# Side-chain replacements in a minibinder against a TonB C-terminal domain-containing protein

A phenylalanine projecting from a helix marked the binding site on the TonB C-terminal domain-containing protein of Marinobacter similis. Beside it lay the nonpolar side chains of a strand, with lysines and arginines around the edges of the site. The binder was a 65-residue minibinder with two helices. None of the designs was made or assayed, so all structures and binding effects are computed predictions.

Target sequence: MASKAQQQSTGRASQERAGGTRGDAKSYFAKLMAWLHQHKDYPPELKKEKVQGVVVIKFSINQRGEVISASIKTGSGHASLDQAALDMLERANPVPPIPEAMARERLTLAIPVEYSLITR

Starting binder sequence: MSEEDREILEAFIEVILEELEEFERRFEELGNPSPEEREFYRRIFEAYVEAAKEQVEDLMEEASQ

Co-folded model of the target and the binder:
Amino acid sequence: MASKAQQQSTGRASQERAGGTRGDAKSYFAKLMAWLHQHKDYPPELKKEKVQGVVVIKFSINQRGEVISASIKTGSGHASLDQAALDMLERANPVPPIPEAMARERLTLAIPVEYSLITR
Amino acid sequence: MSEEDREILEAFIEVILEELEEFERRFEELGNPSPEEREFYRRIFEAYVEAAKEQVEDLMEEASQ
């Protein structure tokens, strides 16, 4: 358990000068999740009917953040929510580019997209 | 696989778990959740676990090729 606290000592100064792969990746994934959330629209007809769900989408991006493939890994049980998650990804394309510090030309990610009335 | 690939995977899993913890906080604020709300929590939990497992499985498949 102590190892994560020790690694956090590489803070902002480390990122400004050299950047650690793990710190840069964590910052990137946090930014990516926030970016996708900005483009998420809860279909209003489903929200009125109190339909909730979670979709696991699987997608690949190139270094410039362009979505090169996308699919539903696990559906919500509601086709309209499943489509809303794919529509969200289309609106969010391109996503934030992969930082050079991660040394990846491509990432394939599985991400849950939550449609929840439990918001606060 | 490389140490960098493992670090990237660990970073992804950490962010996924932080997102799940945020949902858990919102769910706990309900105080007395209905059976429907408990079932939805379970589905959310399972989706986050699946996302993490999928990333681990993808790394293991790449390492075996």

In the starting model, I8, A11, F12 and V15 of binder helix 1 surrounded that phenylalanine, target F29, while nearby glutamates paired with target R22 and K26. Helix 2 lay across the target's strands. Each variant was made from and compared with the best design so far, called the baseline.

## E10→L

The E10→L variant was predicted to bind about as well as the starting design. In helix 1, E10 had formed a salt bridge with target R22, and leucine instead rested against the same arginine. Arginine has a nonpolar stem as well as a charged tip, so packing may have made up for the lost charge pair. The starting design remained the baseline.

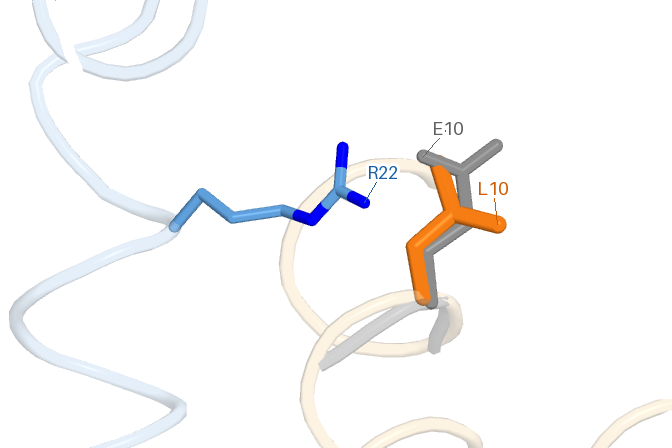
E10→L is shown beside target R22, with the old side chain in gray, the new one in orange and the target in blue. Each close-up shows one of several predicted models, with close polar atoms joined by dashes; the description keeps to bonds found in a majority of the models.

## F40→H

Replacement F40→H, in helix 2, scored level with the baseline. F40 had lain against target Q52, G53 and S116, and histidine kept these contacts while adding a hydrogen bond to S116. A flat polar ring apparently covered this surface as well as a nonpolar one, although the hydrogen bond brought no net gain. F40 was retained.

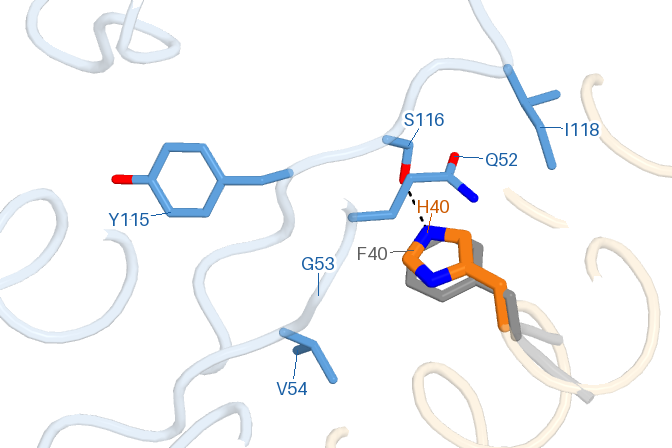
F40→H is shown with target residues including Q52, G53 and S116.

## L59→F

With L59→F, the design was predicted to bind better. L59, near the end of helix 2, had made no consistent contact with the target, whereas phenylalanine reached R104 in a target loop. Aromatic rings can pack favorably against arginine side chains, and this added contact probably explained the gain. The variant became the baseline, and F59 was carried forward.

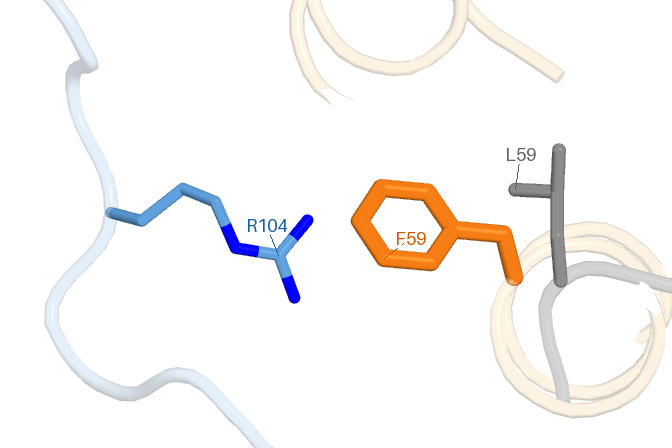
L59→F is shown next to target R104.

## F40→N

The F40→N variant was expected to be a weaker binder than the new baseline. Where the ring had covered target Q52, G53 and S116, asparagine only grazed Q52, and binder F23 also lost its contact with target E114. Since histidine had been tolerated, polarity alone was an unlikely cause. The position seemed to need the breadth of a ring, and F40 stayed.

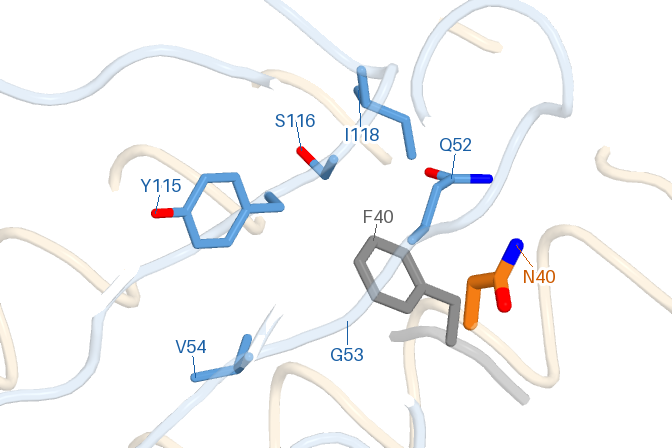
F40→N is shown among target Q52, G53, V54, Y115, S116 and I118.

## F12→M

Replacement F12→M scored below the baseline and was discarded. From helix 1, F12 had touched target F29, L109 and I111, spanning the nonpolar patch between helix and strand. Methionine kept F29 and L109 but missed I111, and binder Q55 no longer lay against target L109. A slimmer, more flexible side chain probably filled this space less well and offered nothing in return.

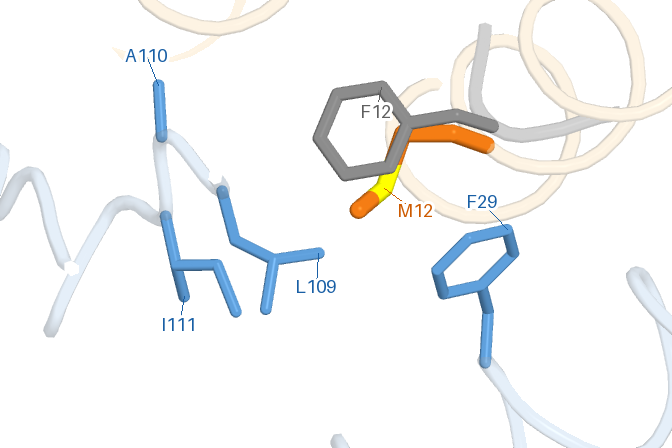
F12→M is shown with target F29, L109, A110 and I111.

## Q55→Y

The design carrying Q55→Y was predicted to bind worse. In the baseline, Q55 of helix 2 formed hydrogen bonds to the backbone of target T108 and A110 and touched L109. Tyrosine preserved only the L109 contact, and binder E54 lost its packing against target K58. A glutamine amide can donate and accept hydrogen bonds along an exposed strand backbone, an arrangement the bulky ring apparently could not reproduce. Q55 was kept.

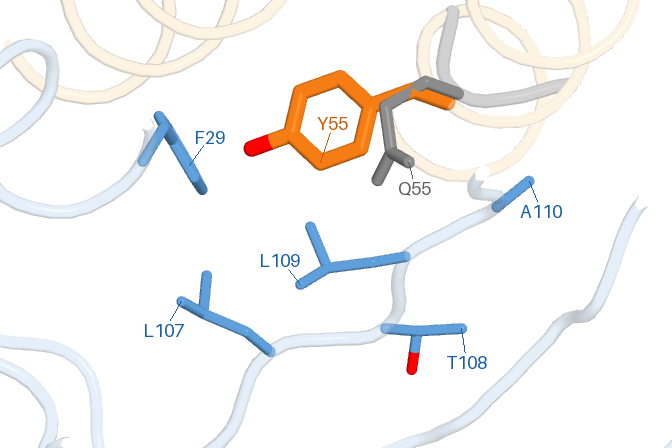
Q55→Y is shown alongside target F29, L107, T108, L109 and A110.

## R25→K

Predicted binding was essentially unchanged by R25→K. Neither arginine nor lysine at this helix 1 position held a lasting contact with the target. The replacement also preserved the positive charge, so there was little reason for the interface to respond. The baseline kept R25.

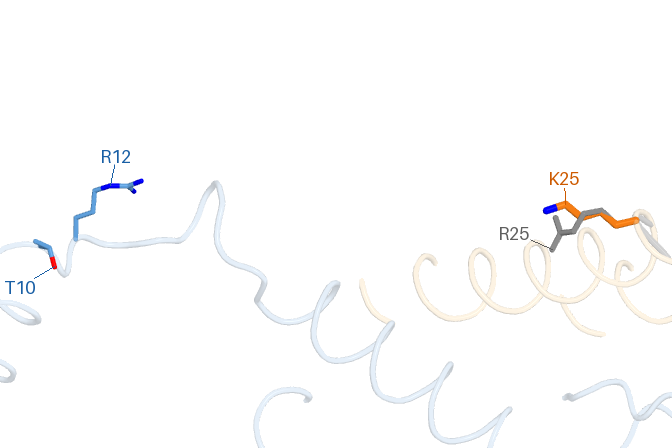
R25→K is shown with target T10 and R12.

## E18→D

The E18→D variant scored about the same as the baseline. E18 of helix 1 had formed a salt bridge with target K26, and the shorter aspartate still made it, although binder E14 stopped packing against that lysine. The flexibility of lysine probably allowed it to meet an acid of either length. The replacement was not adopted.

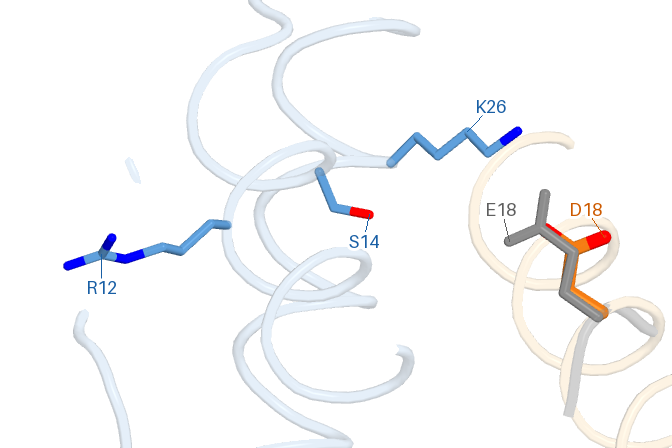
E18→D is shown with target R12, S14 and K26.

## V15→L

With V15→L, the design was expected to be neither a stronger nor a weaker binder. V15 of helix 1 had touched target K26 and F29, and leucine extended this footprint along the target helix to A30 and M33. Meanwhile, binder E19 lost its own contact with M33. The larger side chain may therefore have redistributed packing more than it added any, and V15 remained.

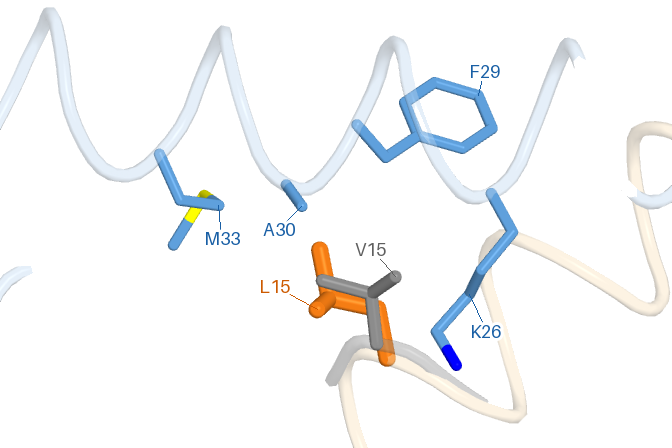
V15→L is shown against target K26, F29, A30 and M33.

## E62→R

The charge reversal E62→R was predicted to bind about as well as the baseline. E62, at the end of helix 2, had formed a salt bridge with target R104. The new arginine packed against R104 but also brought like charges together. That packing, or screening by water at the edge of the interface, may have offset the repulsion, though the contacts did not settle the matter. E62 was kept.

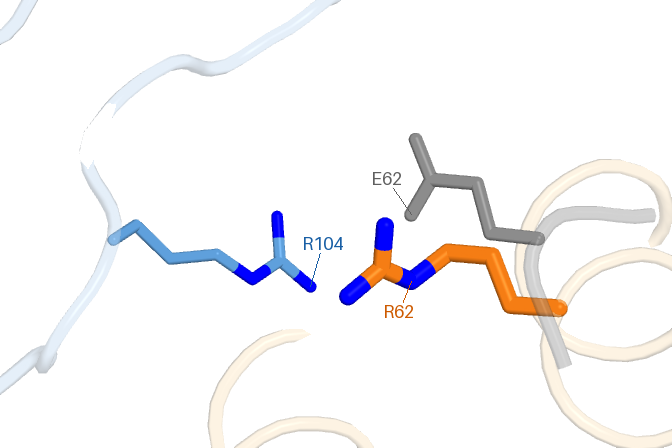
E62→R is shown next to target R104.

## L30→F

The L30→F variant scored below the baseline and was dropped. L30, near the end of helix 1, had rested on I118 in the target's terminal loop, and phenylalanine touched the same residue. The contacts thus did not explain the decline, although a rigid ring may have fitted the branched isoleucine less comfortably than leucine did.

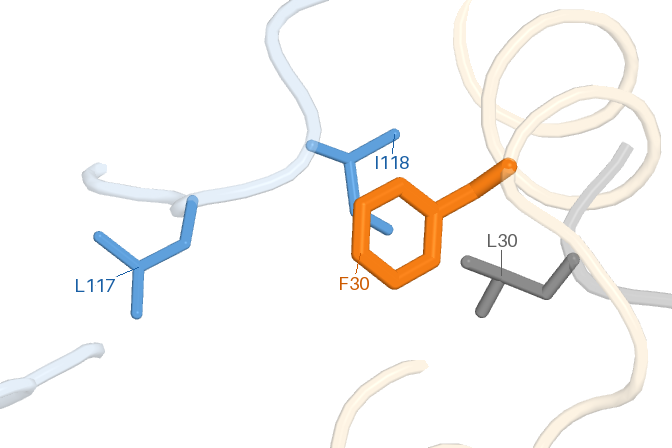
L30→F is shown beside target L117 and I118.

## R43→E

Replacement R43→E left predicted binding about where it was. R43 of helix 2 had donated a hydrogen bond to the backbone of target S76. Glutamate lost this bond and only brushed target V54. The bond to the loop therefore seemed to contribute little, perhaps because water could satisfy the backbone equally well. The baseline was unchanged.

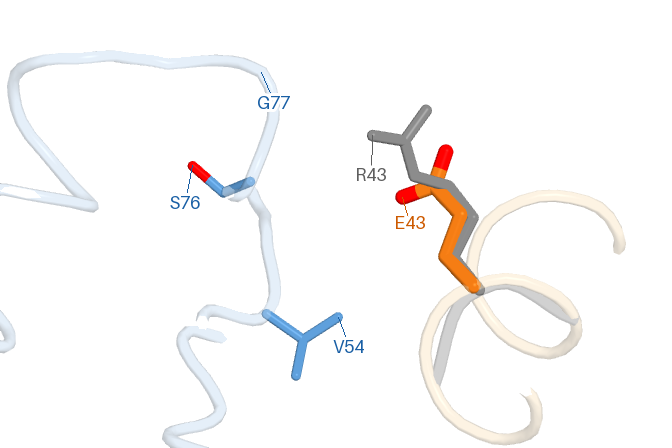
R43→E is shown with target V54, S76 and G77.

## F12→Y

The F12→Y variant scored on a par with the baseline. Tyrosine stayed against target F29, gave up the contacts of F12 with L109 and I111, and formed a hydrogen bond to the backbone of target A110. Elsewhere, binder I16 gained contact with target P112, while binder F23 lost target I118. Unlike methionine, tyrosine kept a ring and brought new interactions, which may have balanced its losses. F12 was retained.

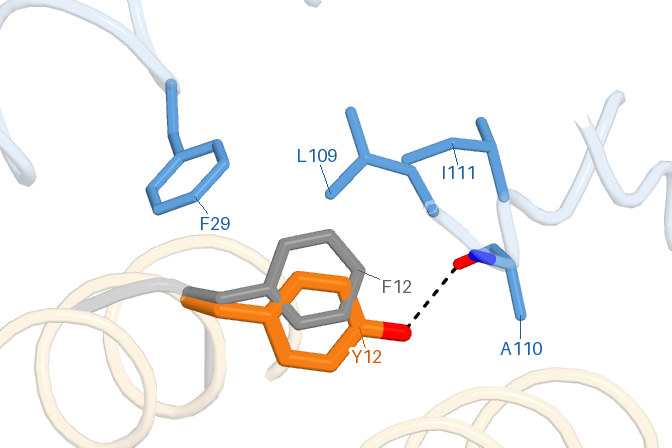
F12→Y is shown among target F29, L109, A110 and I111.

## A51→G

The design with A51→G was expected to be a weaker binder. The methyl group of A51, in helix 2, had sat against target A110 and P112, whereas glycine made only a glancing contact with A110. Removing the methyl probably left a gap over the strand, and the backbone freedom of glycine may also have destabilized the helix. The replacement was not carried forward.

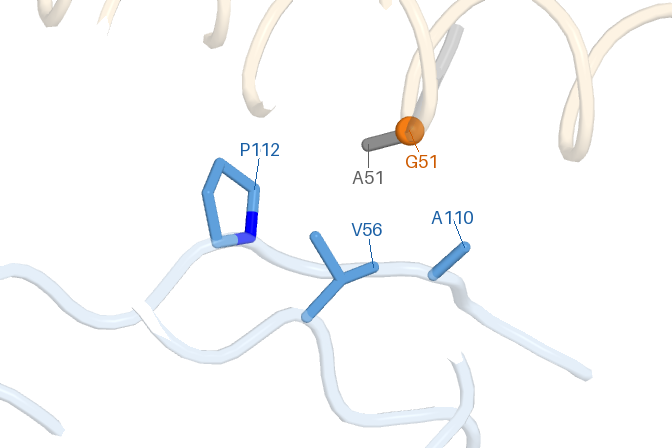
A51→G is shown with target V56, A110 and P112.

## E4→L

Replacement E4→L made no clear difference to predicted binding. E4, at the start of helix 1, had scarcely reached target T21 in the baseline. Leucine settled against both T21 and M102, but binder E7 lost its contact with T21. As with V15→L, a gain at one position may have been cancelled by a loss one turn away. E4 stayed in place.

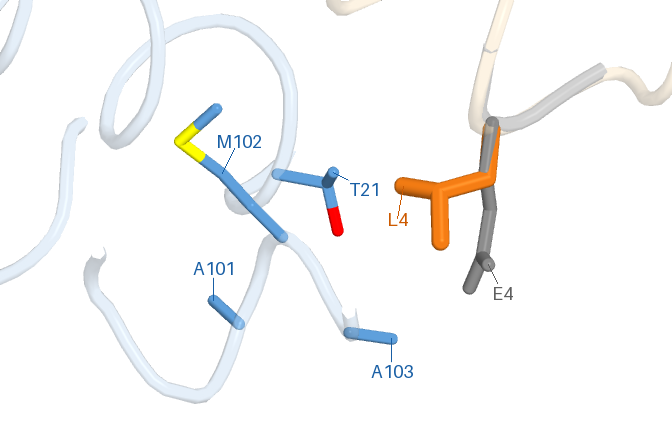
E4→L is shown with target T21, A101, M102 and A103.

## D58→Q

The D58→Q variant was predicted to bind better and became the baseline. D58 of helix 2 had formed a salt bridge with target K58. Glutamine held that lysine through a hydrogen bond and also packed against target T108, while binder I8 gained a contact with target A25. The longer, neutral side chain plausibly covered more of the strand surface and cost less to remove from water, outweighing the lost charge pair.

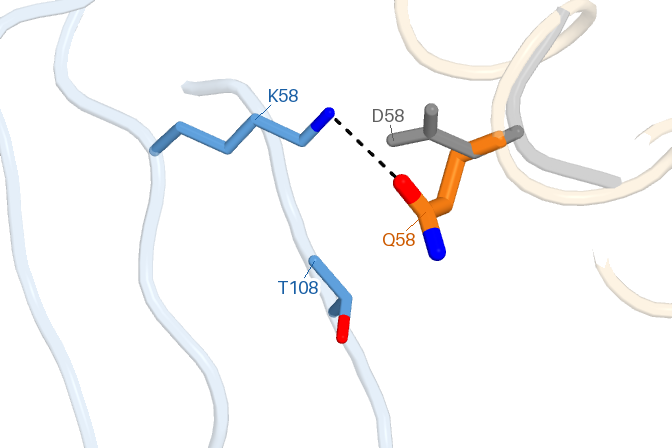
Binder replacement D58→Q is shown with target K58 and T108.

## The design with L59→F and D58→Q

The best design overall carried L59→F and D58→Q, adjacent replacements in helix 2 that had each improved on the preceding baseline. It was predicted to bind far better than the starting design, and its interface was modelled with confidence.

Final binder sequence: MSEEDREILEAFIEVILEELEEFERRFEELGNPSPEEREFYRRIFEAYVEAAKEQVEQFMEEASQ

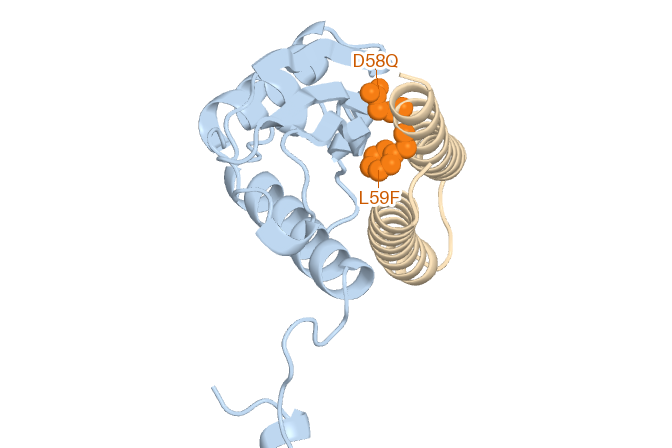
The whole final complex is shown with the target in pale blue, the binder in pale orange and the side chains from D58→Q and L59→F as orange spheres.

## What this target wanted from a binder

On binder helix 1, the predictions favored an aromatic ring at position 12, facing target F29 and the neighboring strand, with nonpolar I8 and either valine or leucine at position 15 alongside. Leucine was preferred to phenylalanine at position 30, opposite target I118. Acidic side chains faced target R22 and K26, although the charge at position 10 and the length at position 18 were negotiable.

On helix 2, they favored a ring at position 40, alanine over glycine at 51, and glutamine at 55 to bond with the target's strand backbone. The predicted gains came from glutamine at 58, reaching target K58 and T108, and phenylalanine at 59, against target R104.

The models argued against giving up the ring at binder position 12 or 40, removing the methyl group at 51, or introducing a bulky aromatic at 30 or 55. Individual salt bridges mattered less than their presence suggested, and new packing brought no benefit where a neighbor lost its own. Overall, the predictions favored extending the covered surface while keeping the existing packing and the backbone hydrogen bonds of binder Q55 intact.